Biochemist: The target is a MarR family transcriptional regulator from Vibrionaceae: MISGTKIKTFTDNIMAFRELVHDEIHPMQMVAFLEVMSTLPLTVSANHLCERFGISQASASRHCRVLTDRAGPNRKGYDICCWVYEPSDHRTKYLELTEKGRDLVEILNKRFK

The starting antibody Fv is: VH: EVQLVESGGGLIQPGGSLRLSCAASGLTLSKNYLHWVRQAPGKGLEWVSVLLNGVVENYADSVKGRFTISRNNSKNTLYLQMNSLRAEDTAIYYCARLRLRYLDSWGQGTLVTVSS VL: DIQMTQSPSSVSASVGDRVTITCRASQGISKYLAWYQQKPGKAPQLLIYAASNLQSGVPPRFSGSGSGTDFTLTITSLQPEDFASYYCQQSYKPKPLTFGGGTKVEIK

Backbone model:
């Protein structure tokens, strides 16, 4: 049985991402952001998303970049995440929240019930 | 200097409730990850809970549905509400700060004894 | 979940002895392993991070090594204050921090 209240909540949460982040935000970008907010620091890399959600490395890398301040050459991203490098290995990098990302988390917290 | 001080432990009957507190100083709770870790008498360390990014609750399977983690930023205090307590919840409960990947600061712990 | 198997569970040793403790992860965890020391009646304290780096204030007789699945903590000349329990801990995966079962180092 699917509750009408649960359908409304799901719809509202998707619309919140569109309103607060971007009206063309991709579902995998929403998933990636939710993964960042619900894991420990130094966890979510492009490879982590590949392994957990079964998407290609190229796809995961593109979605990660869009969440940062630079989606590509001469393309701004959403700036809700930023790259943080492994302290002992400057080749390994992870998504972590920006100040904007933390603000989004607080808004989502109020809406997720 | 980082200091973590747990309180609220005590003797309680099975099915009872307790709320533990971890008062922090030398760090800002809203910018740090604090974990609850427990240790049954004579046993090893068991991770219990963390509040991710101040809002996402995460629990060990053994306590899901019974324990609730929360914080009060103005008091710089982390809480663990423990309901439906069982004998196997008997332990010293530690509050510990995760820095990078490791728990670099620990409180002294507070003892919870669940006994008939 | 990543399981951490620690051995031995206890060791009796004398002051001046070399003590070796091992920790095995159920899957590769790179170098994301810590060692904690817990003296009787006290909270644990971080001893070694990232498998081999000594935390500030830790004497050089302690050393850690390993990568992947197999890790070792060595005390090269055991001192009276080293009689304690030692725990390894992985932080490679986001769920949850997992500890080894512990090793108690006792006076022979």
């Amino acid at each position: 049985m699917i509750s009408g209240t649960k359908i409304k909540t799901f719809t509202d949460n998707i619309m919140a991402f569109r309103e607060l982040v971007h009206d063309e935000i991709h579902p995998m970008q929403m998933v990636a952001f939710l993964e960042v907010m619900s894991t420990l620091p130094l966890t979510v890399s492009a490879n982590h998303l590949c392994e957990r959600f079964g998407i290609s490395q190229a796809s995961a890398s593109r979605h990660c970049r869009v969440l940062t301040d630079r989606a590509g050459p001469n393309r701004k991203g959403y700036d809700i995440c930023c790259w943080v490098y492994e302290p002992s290995d400057h080749r390994t990098k992870y998504l972590e929240l920006t100040e904007k990302g933390r603000d989004l988390v607080e808004i989502l917290n109020k809406r997720f019930k | 200097e980082v200091q973590l001080v747990e309180s609220g432990g005590g003797l309680i009957q099975p099915g009872g409730s307790l709320r533990l507190s971890c008062a922090a100083s030398g760090l800002t709770l809203s910018k740090n990850y604090l974990h609850w870790v427990r240790q049954a008498p004579g046993k090893g360390l068991e991770w219990v809970s963390v509040l991710l990014n101040g809002v996402v609750e995460n629990y060990a399977d053994s306590v899901k549905g019974r324990f609730t983690i929360s914080r009060n930023n103005s008091k710089n205090t982390l809480y663990l509400q423990m309901n439906s307590l069982r004998a196997e919840d008997t332990a010293i409960y530690y509050c510990a700060r995760l820095r990078l990947r490791y728990l670099d600061s620990w409180g002294q712990g507070t003892l919870v004894t669940v006994s008939s | 979940d990543i399981q951490m198997t620690q051995s031995p569970s206890s060791v009796s040793a004398s002051v001046g002895d070399r003590v070796t403790i091992t920790c095995r992860a159920s899957q590769g965890i790179s170098k994301y392993l810590a060692w904690y020391q817990q003296k009787p009646g006290k909270a644990p304290q971080l001893l070694i991070y990232a498998a081999s780096n000594l935390q500030s204030g830790v004497p050089p007789r302690f050393s850690g090594s390993g990568s992947g699945t197999d890790f070792t903590l060595t005390i090269t000349s055991l001192q009276p204050e080293d009689f304690a329990s030692y725990y390894c801990q992985q932080s490679y995966k986001p769920k949850p921090l997992t500890f080894g079962g512990g090793t108690k180092v006792e006076i022979k």

Structural biologist: All structures and outcomes here come from comparing computed predictions, not from measurement.

Biochemist: Numbering each chain sequentially, is predicted complex formation favoured or disfavoured by VH L52W with L100I?

Structural biologist: Strongly disfavoured. In the baseline, VH Leu52 in CDR-H2 packs against target Ser38, Thr39 and Leu40, and VH Leu100 in CDR-H3 against target Leu42 and Pro87. The variant has no reliable pose. Tryptophan may be too bulky, but either mutation could be responsible.

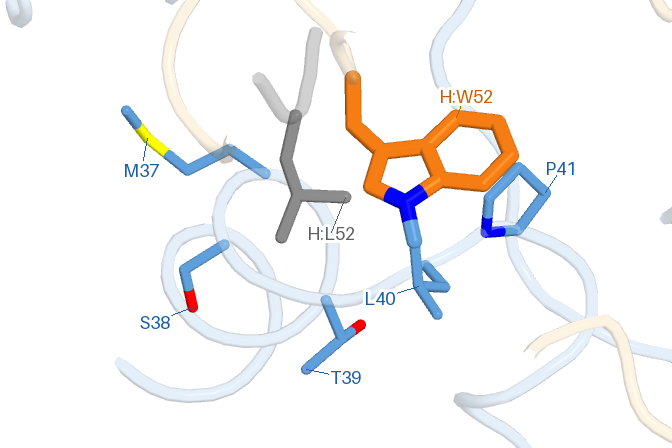
VH L52W near target Ser38, Thr39 and Leu40, with the old side chain gray, the new orange and the target blue. The close-ups each come from a single predicted structure, whose polar contacts are dashed; the text goes by what most predictions agree on, which may be fewer bonds.

Biochemist: Do VH L52F and N53Y with VL Y32K make a weaker predicted binder?

Structural biologist: Yes, far weaker. VH Asn53 originally hydrogen-bonds to the target's Met37 backbone, and VL Tyr32 to target Glu86. Both are replaced, and VH 52 again gains a ring, but without a dependable pose I can't separate the effects.

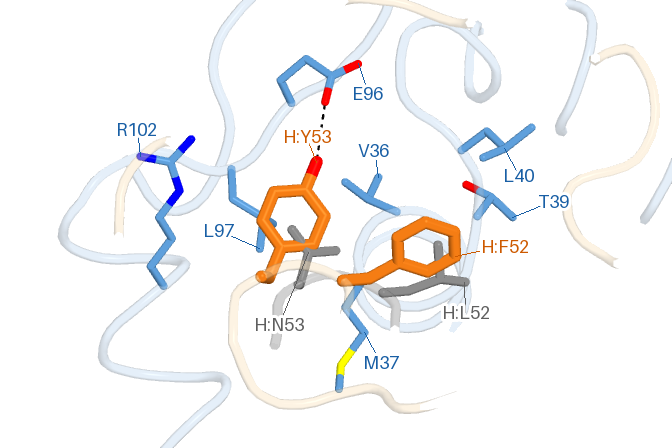
VH N53Y and L52F near target Met37, Leu40 and Leu97.

Biochemist: Claim: the VH N53Y, L98A design and the baseline bind about equally. True or false?

Structural biologist: False; predicted binding is worse. VH Tyr53 keeps the packing on target Met37 and Leu97 and reaches Arg102, but loses the backbone hydrogen bond. VH Ala98 seems too short for target Pro41, which leucine covered. Hydrogen bonds to target Glu86 and Tyr94 also disappear.

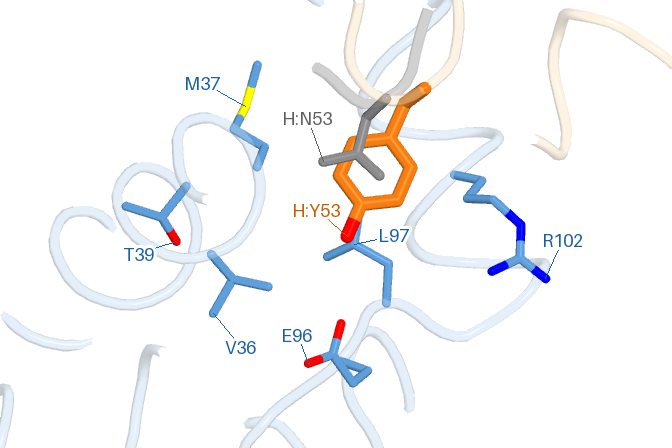
VH N53Y near target Met37, Leu97 and Arg102.

Biochemist: How do VH L52I and N58Y with VL P94Y look for binding?

Structural biologist: Promising: predicted binding improves, and this becomes the baseline. VH Ile52 retains leucine's contacts. VH Tyr58 grazes target Ser38, where asparagine made no steady contact, and VL Tyr94 in CDR-L3 brushes the target loop much as proline did. These light contacts hardly explain the gain.

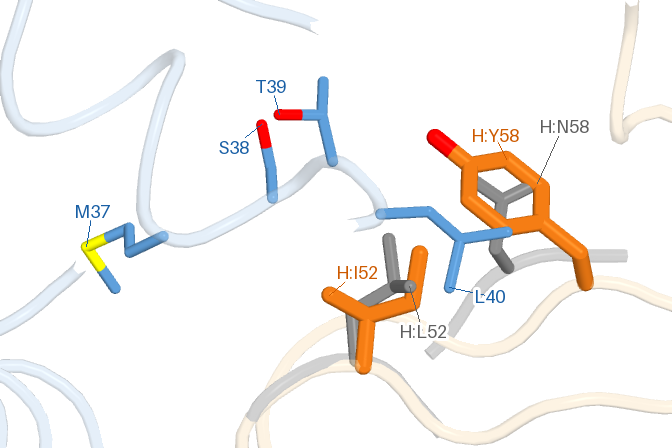
VH L52I and N58Y near target Ser38, Thr39 and Leu40.

Biochemist: Do VH I52R, V56I and L100W favour the modelled complex?

Structural biologist: They disfavour it heavily, leaving no trustworthy pose. VH Ile52 and Val56 both rested on target Ser38, and VH Leu100 on target Leu42 and Pro87. A long, charged arginine may fit poorly there, though all three residues grow.

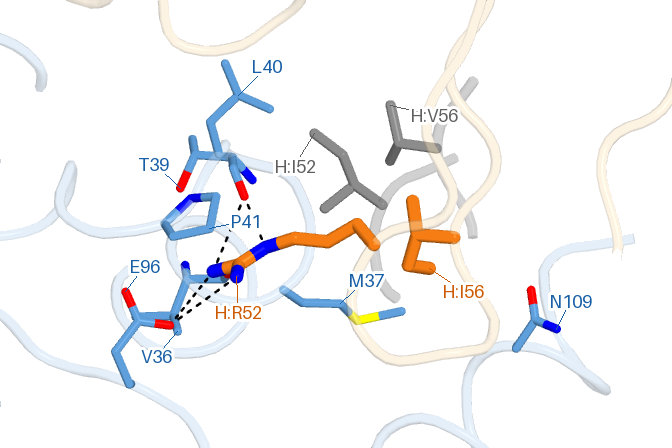
VH I52R and V56I near target Met37, Thr39 and Leu40.

Biochemist: Do VH L100Y and VL Y94W weaken predicted binding?

Structural biologist: No, they strengthen it, and both carry forward. VL Trp94 packs on target Thr39 and Leu40, where tyrosine only skimmed the loop, so its broader ring plausibly helps. VH Tyr100 keeps target Pro87 but gives up Leu42, and VH Leu98 leaves target Pro41.

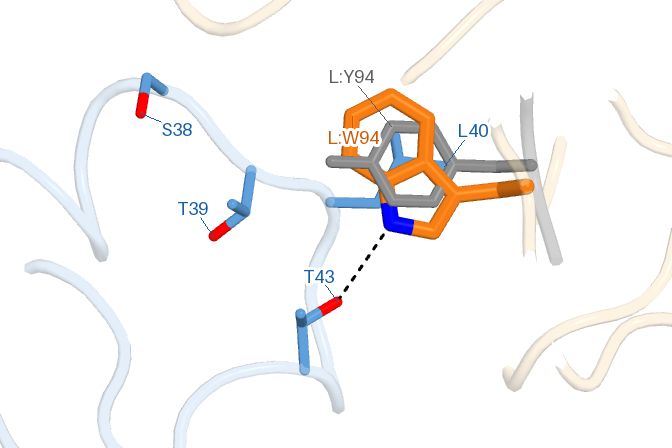
VL Y94W near target Thr39 and Leu40.

Biochemist: Claim: with VH S30A and R101N, binding stays about the same. True?

Structural biologist: False; it is predicted to worsen. VH Arg101 forms a salt bridge with target Glu86, packs on Leu42, and hydrogen-bonds to its backbone and to Tyr94. Short, neutral asparagine manages only a bond to the target's Pro41 backbone. VH Ala30 adds a backbone bond to target Arg102, apparently too little to compensate.

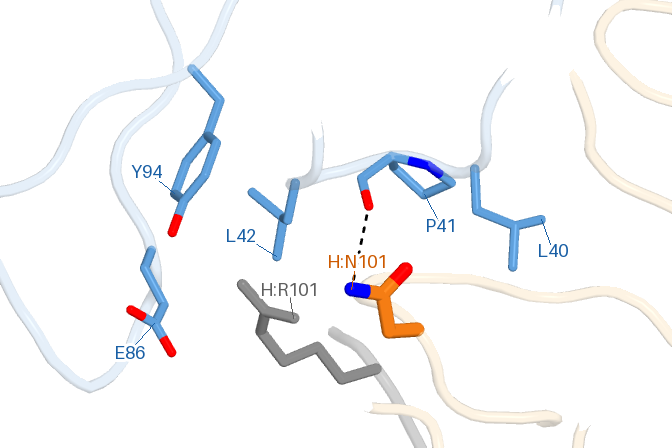
VH R101N near target Pro41, Leu42, Glu86 and Tyr94.

Biochemist: How do VH Y58K and VL K31V look?

Structural biologist: Unremarkable, with predicted binding about unchanged, so the baseline stays. VH 58 and VL 31 lose their hydrogen bonds to the backbones of target Ser38 and Ser88, respectively. New contacts, including VH His35 on target Leu40, may offset that.

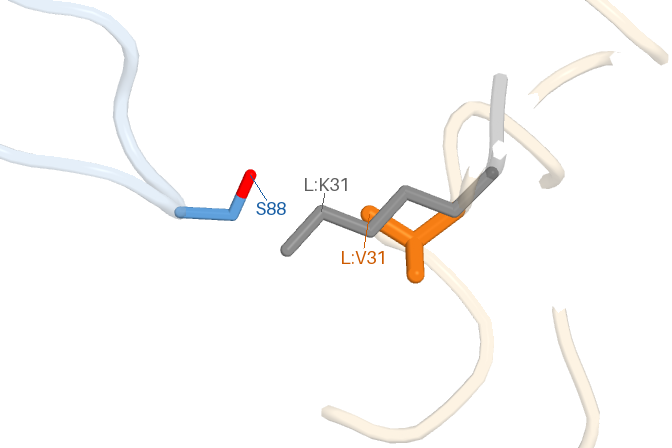
VL K31V beside target Ser88.

Biochemist: Is the predicted complex favoured or disfavoured by VH Y100G with R101Q?

Structural biologist: Disfavoured. VH Gln101 preserves arginine's contacts with target Leu42, but not those with Glu86 or Tyr94. VH Gly100 has no side chain to cover target Pro87. Both losses could matter.

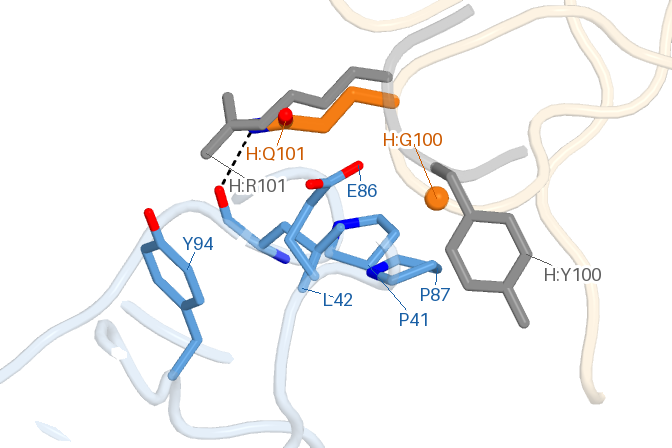
VH R101Q and Y100G near target Leu42, Glu86, Pro87 and Tyr94.

Biochemist: Do VH S30T, I52V and R101S give a weaker predicted binder?

Structural biologist: Yes, much weaker, with no credible pose. VH Ser30 only grazed target Arg102, so I suspect the other two, which shorten side chains that gripped the target's Ser38 to Leu42 stretch.

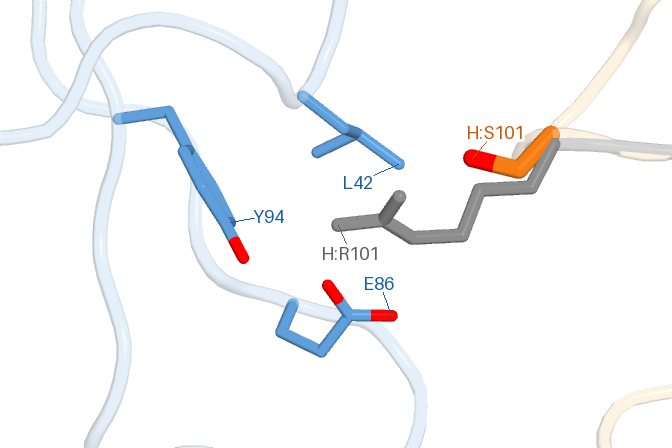
VH R101S near target Leu42, Glu86 and Tyr94, with the variant laid onto the baseline's pose.

Biochemist: Claim: VL Y32I with W94L matches the baseline. True or false?

Structural biologist: False; modelled binding is worse. VL Ile32 scarcely reaches target Glu86, against which tyrosine packed. VL Leu94 holds target Leu40 but loses Thr39. The smaller side chains probably cover less surface.

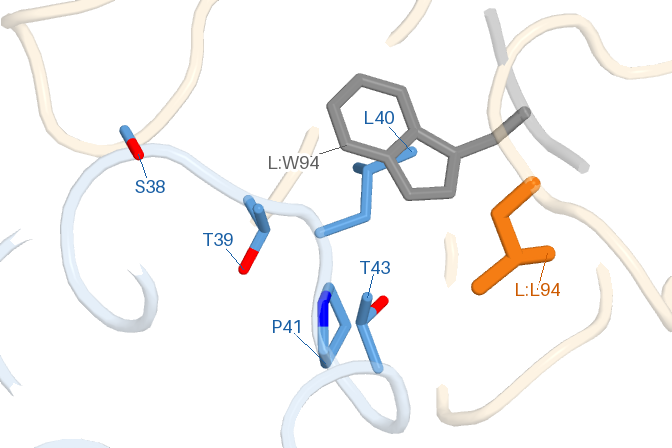
VL W94L near target Thr39 and Leu40.

Biochemist: How do VH G54P and Y100M look?

Structural biologist: Poor; predicted binding deteriorates. VH Met100 still packs on target Pro87, and VH 54 merely swaps a glancing contact with target Asn109 for one with Glu106. The contacts offer no clear reason, though proline might strain CDR-H2.

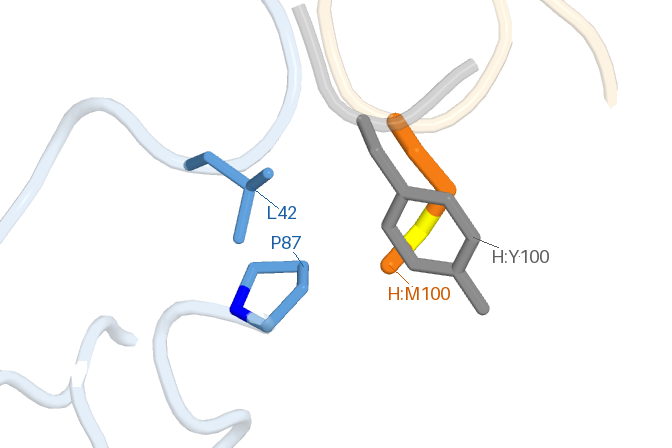
VH Y100M near target Leu42 and Pro87.

Biochemist: Do VH T28N with VL W94Y and K95Y favour the computed complex?

Structural biologist: They do, giving a new baseline with a shifted pose. Where tryptophan only packed, VL Tyr94 hydrogen-bonds to target Glu35, His48 and Arg52, a polar cluster suited to its hydroxyl. VL 95 newly packs on target Leu40, while VH 28 stays out of contact. VH Ile52 loses target Thr39 and Leu40, and VH Asn53 its backbone bond. Tyrosine at VL 94 made no such bonds earlier, so they probably depend on the shift.

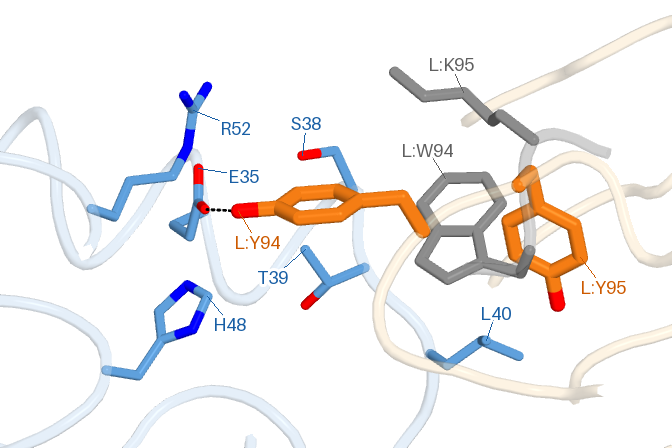
VL W94Y and K95Y near target Glu35, Leu40, His48 and Arg52, with the old binder laid onto the new pose.

Biochemist: Do VL S30K and S52K weaken predicted binding?

Structural biologist: No, it is essentially unchanged, and neither is kept. Neither position, in CDR-L1 or CDR-L2, steadily touches the target before or after, so the added charges seem to lack partners.

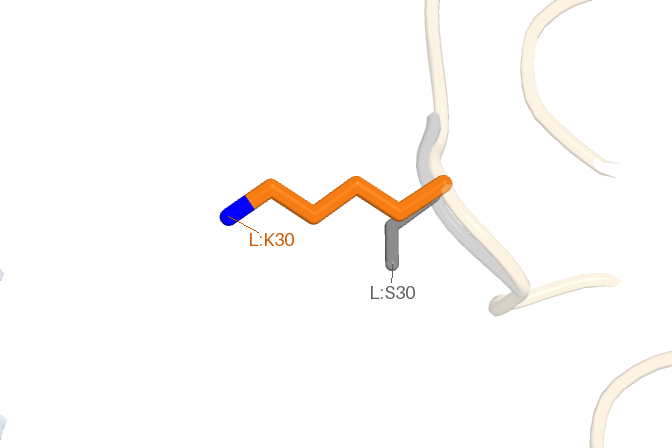
VL S30K, with no target residue close enough to draw.

Biochemist: Claim: VH R99E with VL L97V binds about like the baseline. True?

Structural biologist: False; it is predicted to bind better and becomes the baseline. VH 99 makes no steady contact either way, and VL Val97 packs on target Leu40 as leucine did. The benefit may be indirect: VH Tyr100 now hydrogen-bonds to target Glu86, and VH Lys31 no longer sits close to the like charge of target Arg102.

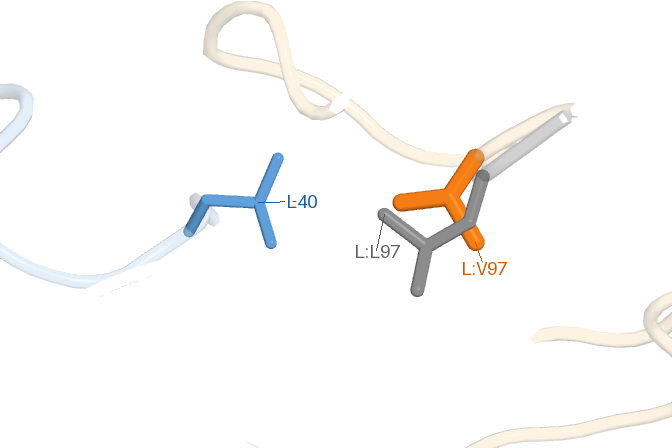
VL L97V beside target Leu40.

Biochemist: How do VH I52T and VL K93H look?

Structural biologist: Very poor; predicted binding falls sharply. VH Thr52 loses isoleucine's packing on target Ser38. VL His93 keeps the backbone bond to target Leu40 but, shorter and mostly neutral, loses lysine's salt bridge to Glu51 and its contacts with His48. VH Tyr33 also loses its bond to the target's Thr39 backbone.

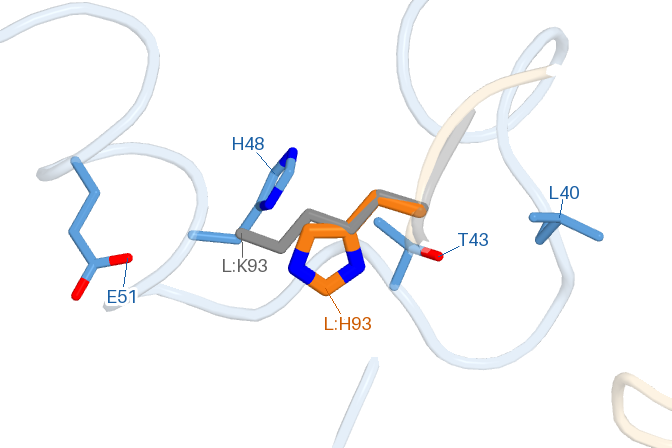
VL K93H near target Leu40, Thr43, His48 and Glu51.

Biochemist: Which design is best overall?

Structural biologist: The one carrying VH T28N, L52I, N58Y, R99E and L100Y with VL P94Y, K95Y and L97V. It has a confident modelled interface and is predicted to bind far better than the start: VH: EVQLVESGGGLIQPGGSLRLSCAASGLNLSKNYLHWVRQAPGKGLEWVSVLINGVVEYYADSVKGRFTISRNNSKNTLYLQMNSLRAEDTAIYYCARLEYRYLDSWGQGTLVTVSS VL: DIQMTQSPSSVSASVGDRVTITCRASQGISKYLAWYQQKPGKAPQLLIYAASNLQSGVPPRFSGSGSGTDFTLTITSLQPEDFASYYCQQSYKYYPVTFGGGTKVEIK

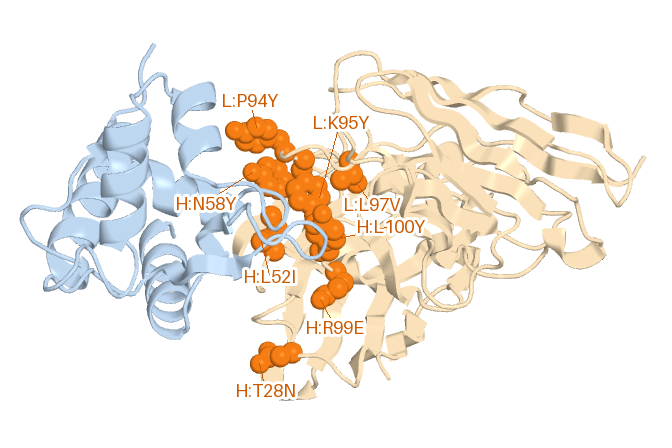
The final complex, target pale blue and binder pale orange, with side chains that differ from the start as orange spheres.

Biochemist: What does this target want from a binder?

Structural biologist: The predictions favour enclosing its Thr39 to Thr43 loop. Aromatic and aliphatic side chains at VH Tyr33 and Leu98 and VL Tyr95 and Val97 surround target Leu40, while VH Arg101 hydrogen-bonds along the loop.

Around that core, they favour matched polar partners: VL Tyr94 for target Glu35, His48 and Arg52; VL Lys93 for target Glu51; VH Tyr100 and VL Lys31 for target Glu86; and VH Lys31 and Arg71 for target Glu99 and Glu106.

Mutations always come in groups, so individual blame is uncertain. Still, the predictions favour leucine or isoleucine at VH 52, as every design with something larger, smaller or more polar there fares far worse. They also argue against shortening VH Arg101 or giving up the charge of VL Lys93.